Client: The target is a predicted transcriptional regulator from Methylobacterium.

Target sequence: MRTVTIGVSGIAEVQSRLSAAFHGEPQGAFISFASVELLWTVMTPQRWELLRALVGRDPLPLTALADVLGRDSDSVRADIDALRKAGIIESGSHDRISFPFDSVHVDFTMGRAA

Starting minibinder: MSEKARRIFKRFLESYGFSSIDEFLEALEKYGVNSEQLKESGLRINPANLENEELARKYVEFLRKEYEKVVEKQ

Backbone model:
Amino acid sequence: MRTVTIGVSGIAEVQSRLSAAFHGEPQGAFISFASVELLWTVMTPQRWELLRALVGRDPLPLTALADVLGRDSDSVRADIDALRKAGIIESGSHDRISFPFDSVHVDFTMGRAA
Amino acid sequence: MSEKARRIFKRFLESYGFSSIDEFLEALEKYGVNSEQLKESGLRINPANLENEELARKYVEFLRKEYEKVVEKQ
């Protein structure tokens, strides 16, 4: 069972995880955003539903994903392009969409606004 | 993703003769680094490192330092 944590991390926290990984310490899988605002900008409700449809599945073609979501293929393609640009999902051979995780843990803290 | 941040990362790779992040990761395995774990730990994404030229530069400086440590241990 592979869980990815999606959350907010500063550069120092990311560097700490990378340093530990360079030294062979297991760190788990992370998709990190610089701020809560950036996280919400990239991860719209439709994109969360798209990601949820990929969880626990083998890579699948865009057309199959669009059918599962009940969405127009061009709209799904736009969300796929955005998620790929953000480094969240990958596209492989035969235009298959890959999100190789069995679950998503969302973790961030909001502090008082400055 | 910032084009300036992408250019900084690309120049880092090219400075060691790598044409892609996958080549960099593959090279690290020769020194005993688990490249898949490294990729998942944060190398894959951190939008702050890719959206801001200053943060991208700090990220590249960090990667350069860690890579050279691994190479020097041989």

Consultant: Every structure and outcome here is computed, not measured.

Client: Do K39Q and R44Q undermine what the starting binder already does well?

Consultant: Yes, they weaken predicted binding. Both original residues form salt bridges with target E90, and R44 also hydrogen-bonds to the target's G87 backbone. The variant cannot be placed reliably, so lost charge pairing is only a plausible cause. The start remains the running best.

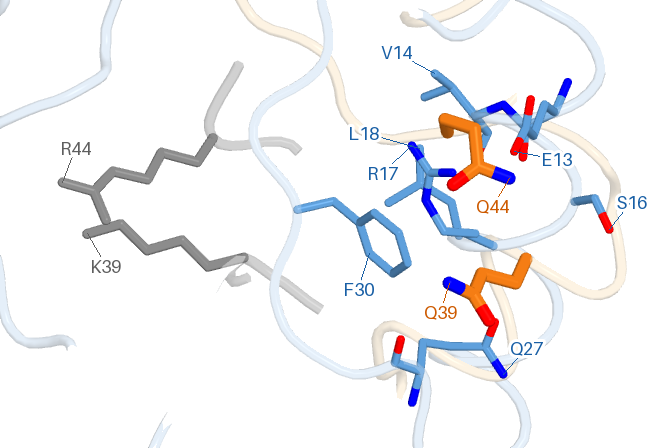
K39Q and R44Q overlaid on the starting pose, with old side chains gray, new ones orange, and target residues including R17 and F30 blue. The close-ups each come from a single predicted structure, whose polar contacts are dashed; some don't hold up in repeat predictions, and the text doesn't count them.

Client: How would you describe the impact of E40D with I45Q?

Consultant: Positive, by prediction, and both are kept. The shorter D40 retains the salt bridge to target R2, packing against A29 and a backbone hydrogen bond with F30. I45 only grazes target S32, whereas Q45 rests against I31. Neither mutation can take the credit alone.

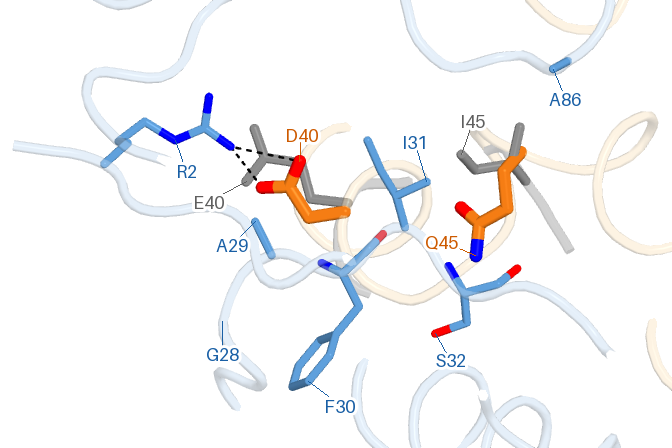
E40D and I45Q near target R2, F30 and I31.

Client: Does the S41V variant lose or gain affinity?

Consultant: It gains predicted affinity and becomes the running best. In the binder's third helix, valine keeps serine's contacts with target R17 and L18 and adds Q27. A compact nonpolar group may suit this partly greasy spot better than a hydroxyl.

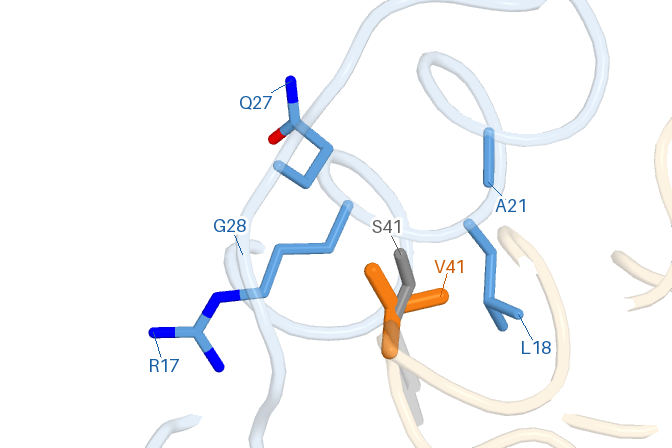
S41V beside target R17, L18 and Q27.

Client: Explain what Q37R with V41A does to binding.

Consultant: The pair enhances modelled binding and carries forward. R37 keeps glutamine's contacts with target A21 and G24, adding P26 and a hydrogen bond to the G24 backbone. A41 gives up target Q27 but holds R17 and L18. Arginine's reach may help, though the mutations' effects aren't separable.

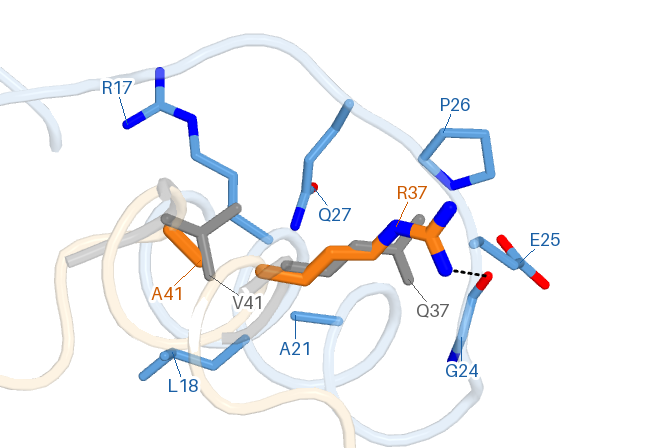
Q37R and V41A near target R17, G24 and P26.

Client: Do A41T and E51Y undermine the running best?

Consultant: Yes, predicted binding falls, so neither stays. T41 trades target L18 for Q27. In a binder loop, E51 touches target A34 and hydrogen-bonds to S35, while tyrosine merely brushes target L38. Either loss could be responsible.

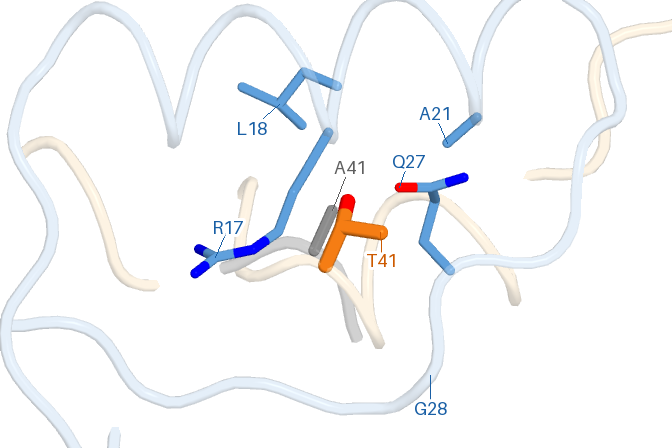
A41T beside target R17, L18 and Q27.

Client: What is the impact of R44Y with E66L?

Consultant: Strongly negative in the prediction, and both are dropped. R44 only skims target G87 and E90 here, and tyrosine finds no lasting contact. Binder position 66 lies against target F22 either way. These contacts don't explain so large a fall.

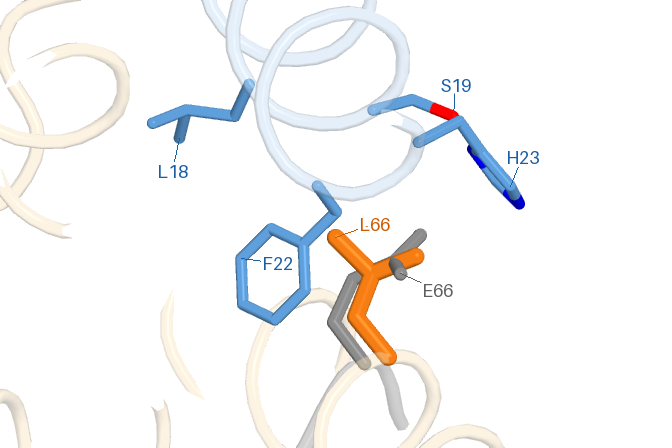
E66L near target S19 and F22.

Client: Does the variant with L28I and E51F lose or gain affinity?

Consultant: It is predicted to lose a great deal and is set aside. In the running best, L28 in the second helix meets target F22, and E51 hydrogen-bonds to target S35, which a phenylalanine side chain cannot do. With no dependable model of the variant's complex, the cause stays open.

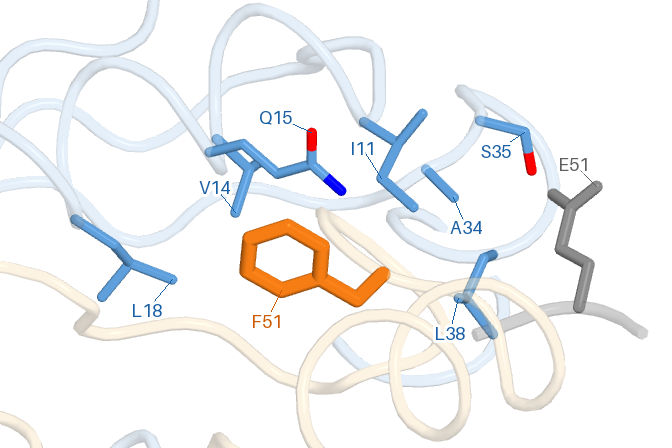
E51F overlaid on the earlier pose, near target A34, S35 and L38.

Client: Explain what D40I does to binding.

Consultant: It severely impairs predicted binding, so D40 stays. Isoleucine preserves the contact with target A29 and the backbone bond to F30, but cannot pair with R2. As a lone mutation, it suggests that the negative charge matters.

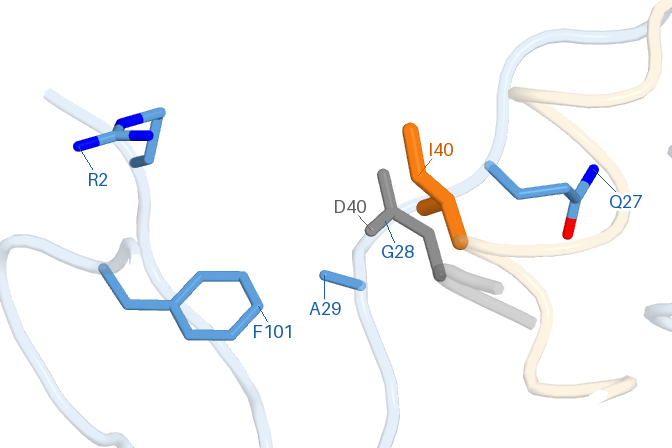
D40I near target R2 and A29.

Client: Does A41L undermine what the running best does well?

Consultant: Yes, heavily, according to the prediction, and alanine remains. Leucine reaches target Q27 and F30 as well as R17 and L18, but binder R37, L43 and Q45 lose contact with target A21, L18 and I31, respectively. Since valine is accommodated earlier, leucine may exceed the available room.

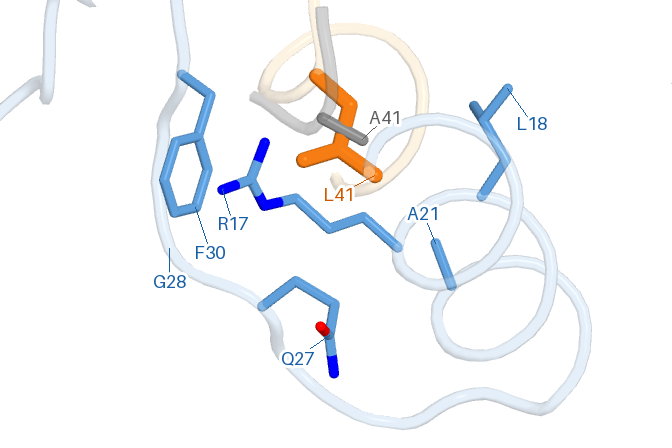
A41L among target R17, L18, Q27 and F30.

Client: How would you describe the impact of D40F?

Consultant: Very negative, as modelled, so it is discarded. The ring keeps the target A29 and F30 contacts and adds I31 and F101, but forfeits the R2 salt bridge. Binder E36 picks up R2, while R37 and L43 lose packing. The new contacts apparently cannot replace an acid at 40.

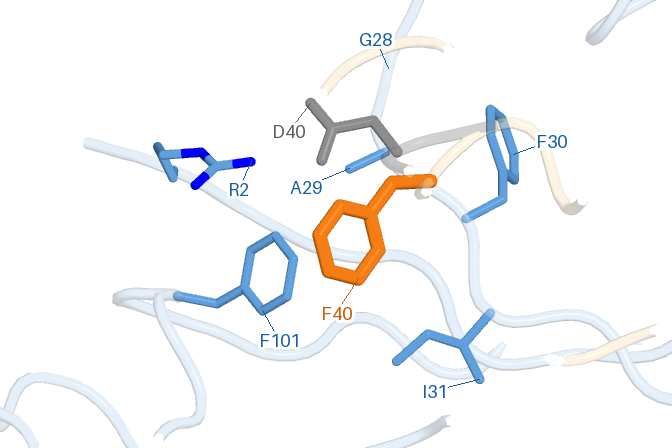
D40F near target R2, I31 and F101.

Client: Does the L43F variant lose or gain affinity against the running best?

Consultant: It loses predicted affinity, so L43 stays in the fourth helix. Both side chains lean on target L18, leaving the contacts uninformative. The larger, rigid ring may simply fit less well.

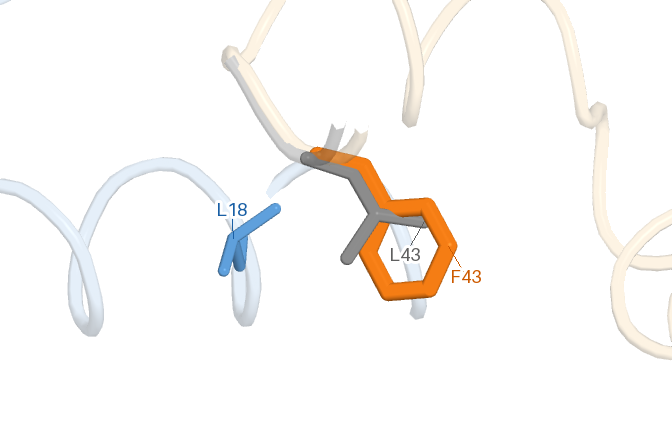
L43F beside target L18.

Client: Explain what P47A does to binding.

Consultant: It enhances computed binding and is kept. Neither residue touches the target consistently. Nearby, binder N46 gains a hydrogen bond to target S32, binder N49 switches its bond from the S32 backbone to that of target A86, and binder E51 reaches target L38. Removing proline may let the fourth helix settle and reposition these neighbours.

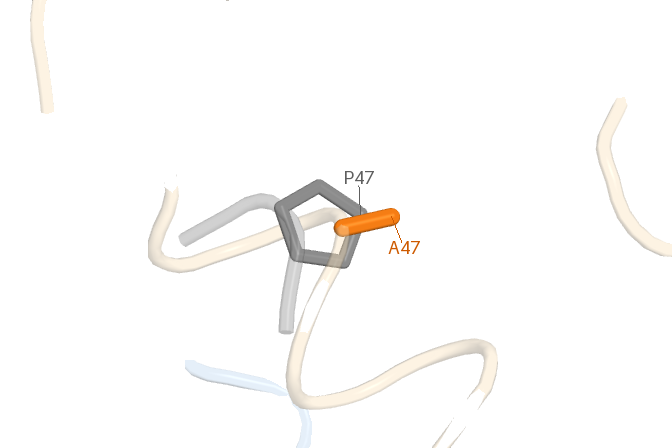
P47A, with no target residue close enough to draw.

Client: Do D40E and N46Q undermine the running best?

Consultant: No, the variant keeps pace in predicted binding, though it isn't adopted. E40 preserves aspartate's contacts, including the bridge to target R2. Q46 still touches target V14 and bonds to S32, now through that residue's backbone. Either acid seems workable at 40.

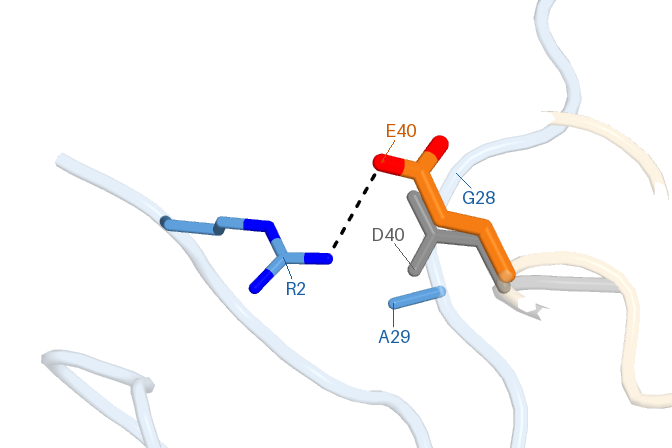
D40E near target R2, G28 and A29.

Client: What impact do E51Q and K58E have?

Consultant: A negligible one is expected, and the running best stands. Q51 loses the hydrogen bond to target S35 but stays against target L38. Binder position 58 touches target I11 with either charge, perhaps through the side chain's hydrocarbon stem.

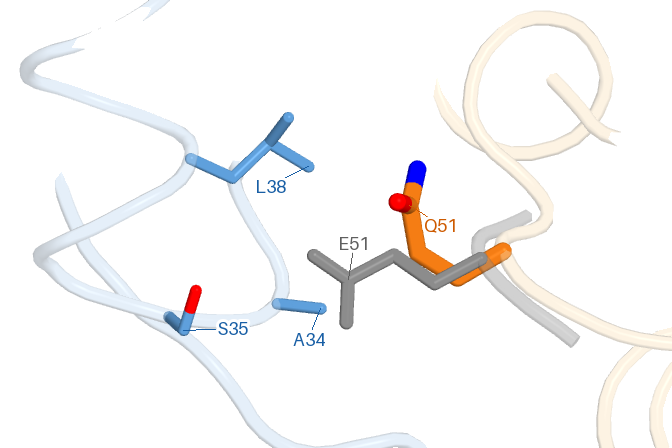
E51Q near target A34, S35 and L38.

Client: Is affinity lost or gained with D40V and F62N?

Consultant: Predicted affinity drops sharply, and neither is kept. V40 retains the backbone bond but loses the bridge to target R2. In the fifth helix, F62 covers target Q15, L18 and S19, whereas the small, polar asparagine reaches only Q15. Since D40I alone is so damaging, the share due to F62N is uncertain.

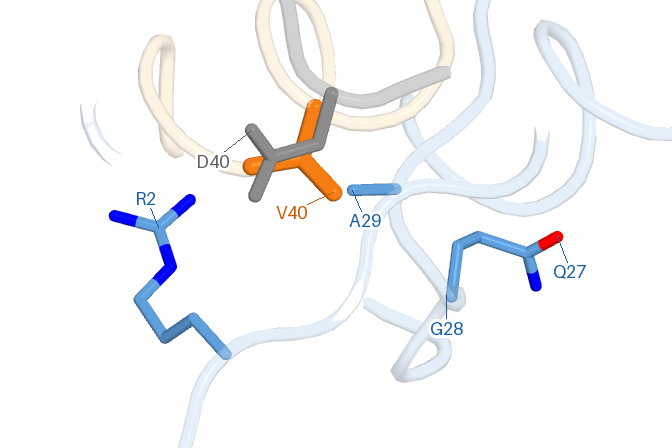
D40V near target R2 and A29.

Client: Explain what R37I with L55S does to binding.

Consultant: Together they enhance predicted binding, giving a new running best. I37 loses arginine's hydrogen bond to target G24 but sits against A21, G24 and now P26, a surface that plausibly suits a nonpolar group. S55 gives up leucine's faint contacts with target I11 and A34. Which mutation drives the gain is unresolved.

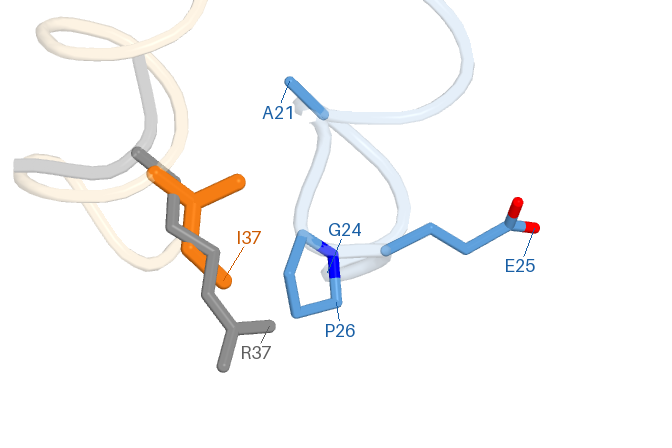
R37I beside target A21, G24 and P26.

Client: Do D40H and A41L undermine the running best?

Consultant: Yes, predicted binding is far weaker, and both are rejected. D40 pairs with target R2, and A41 fits against target R17 and Q27. The variant has no trustworthy placement, but removing the acid and introducing this leucine each echo earlier losses.

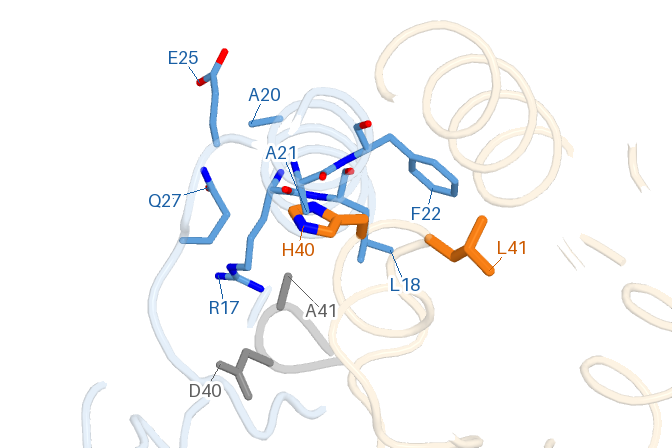
D40H and A41L overlaid on the earlier pose, near target R17, L18 and Q27.

Client: Which design is best overall?

Consultant: The one carrying Q37I, E40D, S41A, I45Q, P47A and L55S relative to the start. Its predicted binding is far better, and its interface is modelled with confidence.

Final sequence: MSEKARRIFKRFLESYGFSSIDEFLEALEKYGVNSEILKDAGLRQNAANLENEESARKYVEFLRKEYEKVVEKQ

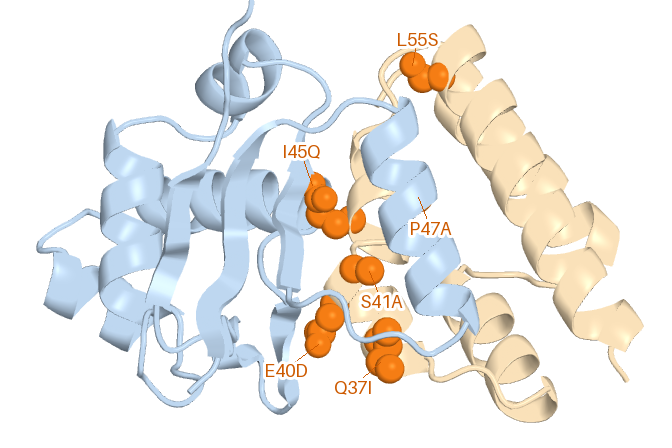
The final complex, with the target pale blue, the binder pale orange and side chains differing from the start as orange spheres.

Client: What does this target want from a binder?

Consultant: Most clearly, the predictions favor an acid at binder position 40, pairing with target R2 beside the backbone bond to F30. They favor a small nonpolar residue at 41, leucine over phenylalanine at 43, and alanine over proline at 47.

In the best model, binder L28, V33, L38, L43 and L63 gather around target F22, while the binder's aromatic Y59 and F62 cover target L18. Binder I37 against target P26, Q45 against target I31, and a positive R44 opposite target E90 also look suitable, though that evidence comes from paired mutations.

The predictions argue against removing the charge at 40 or putting something as large as leucine at 41, even when the new side chain touches more of the target.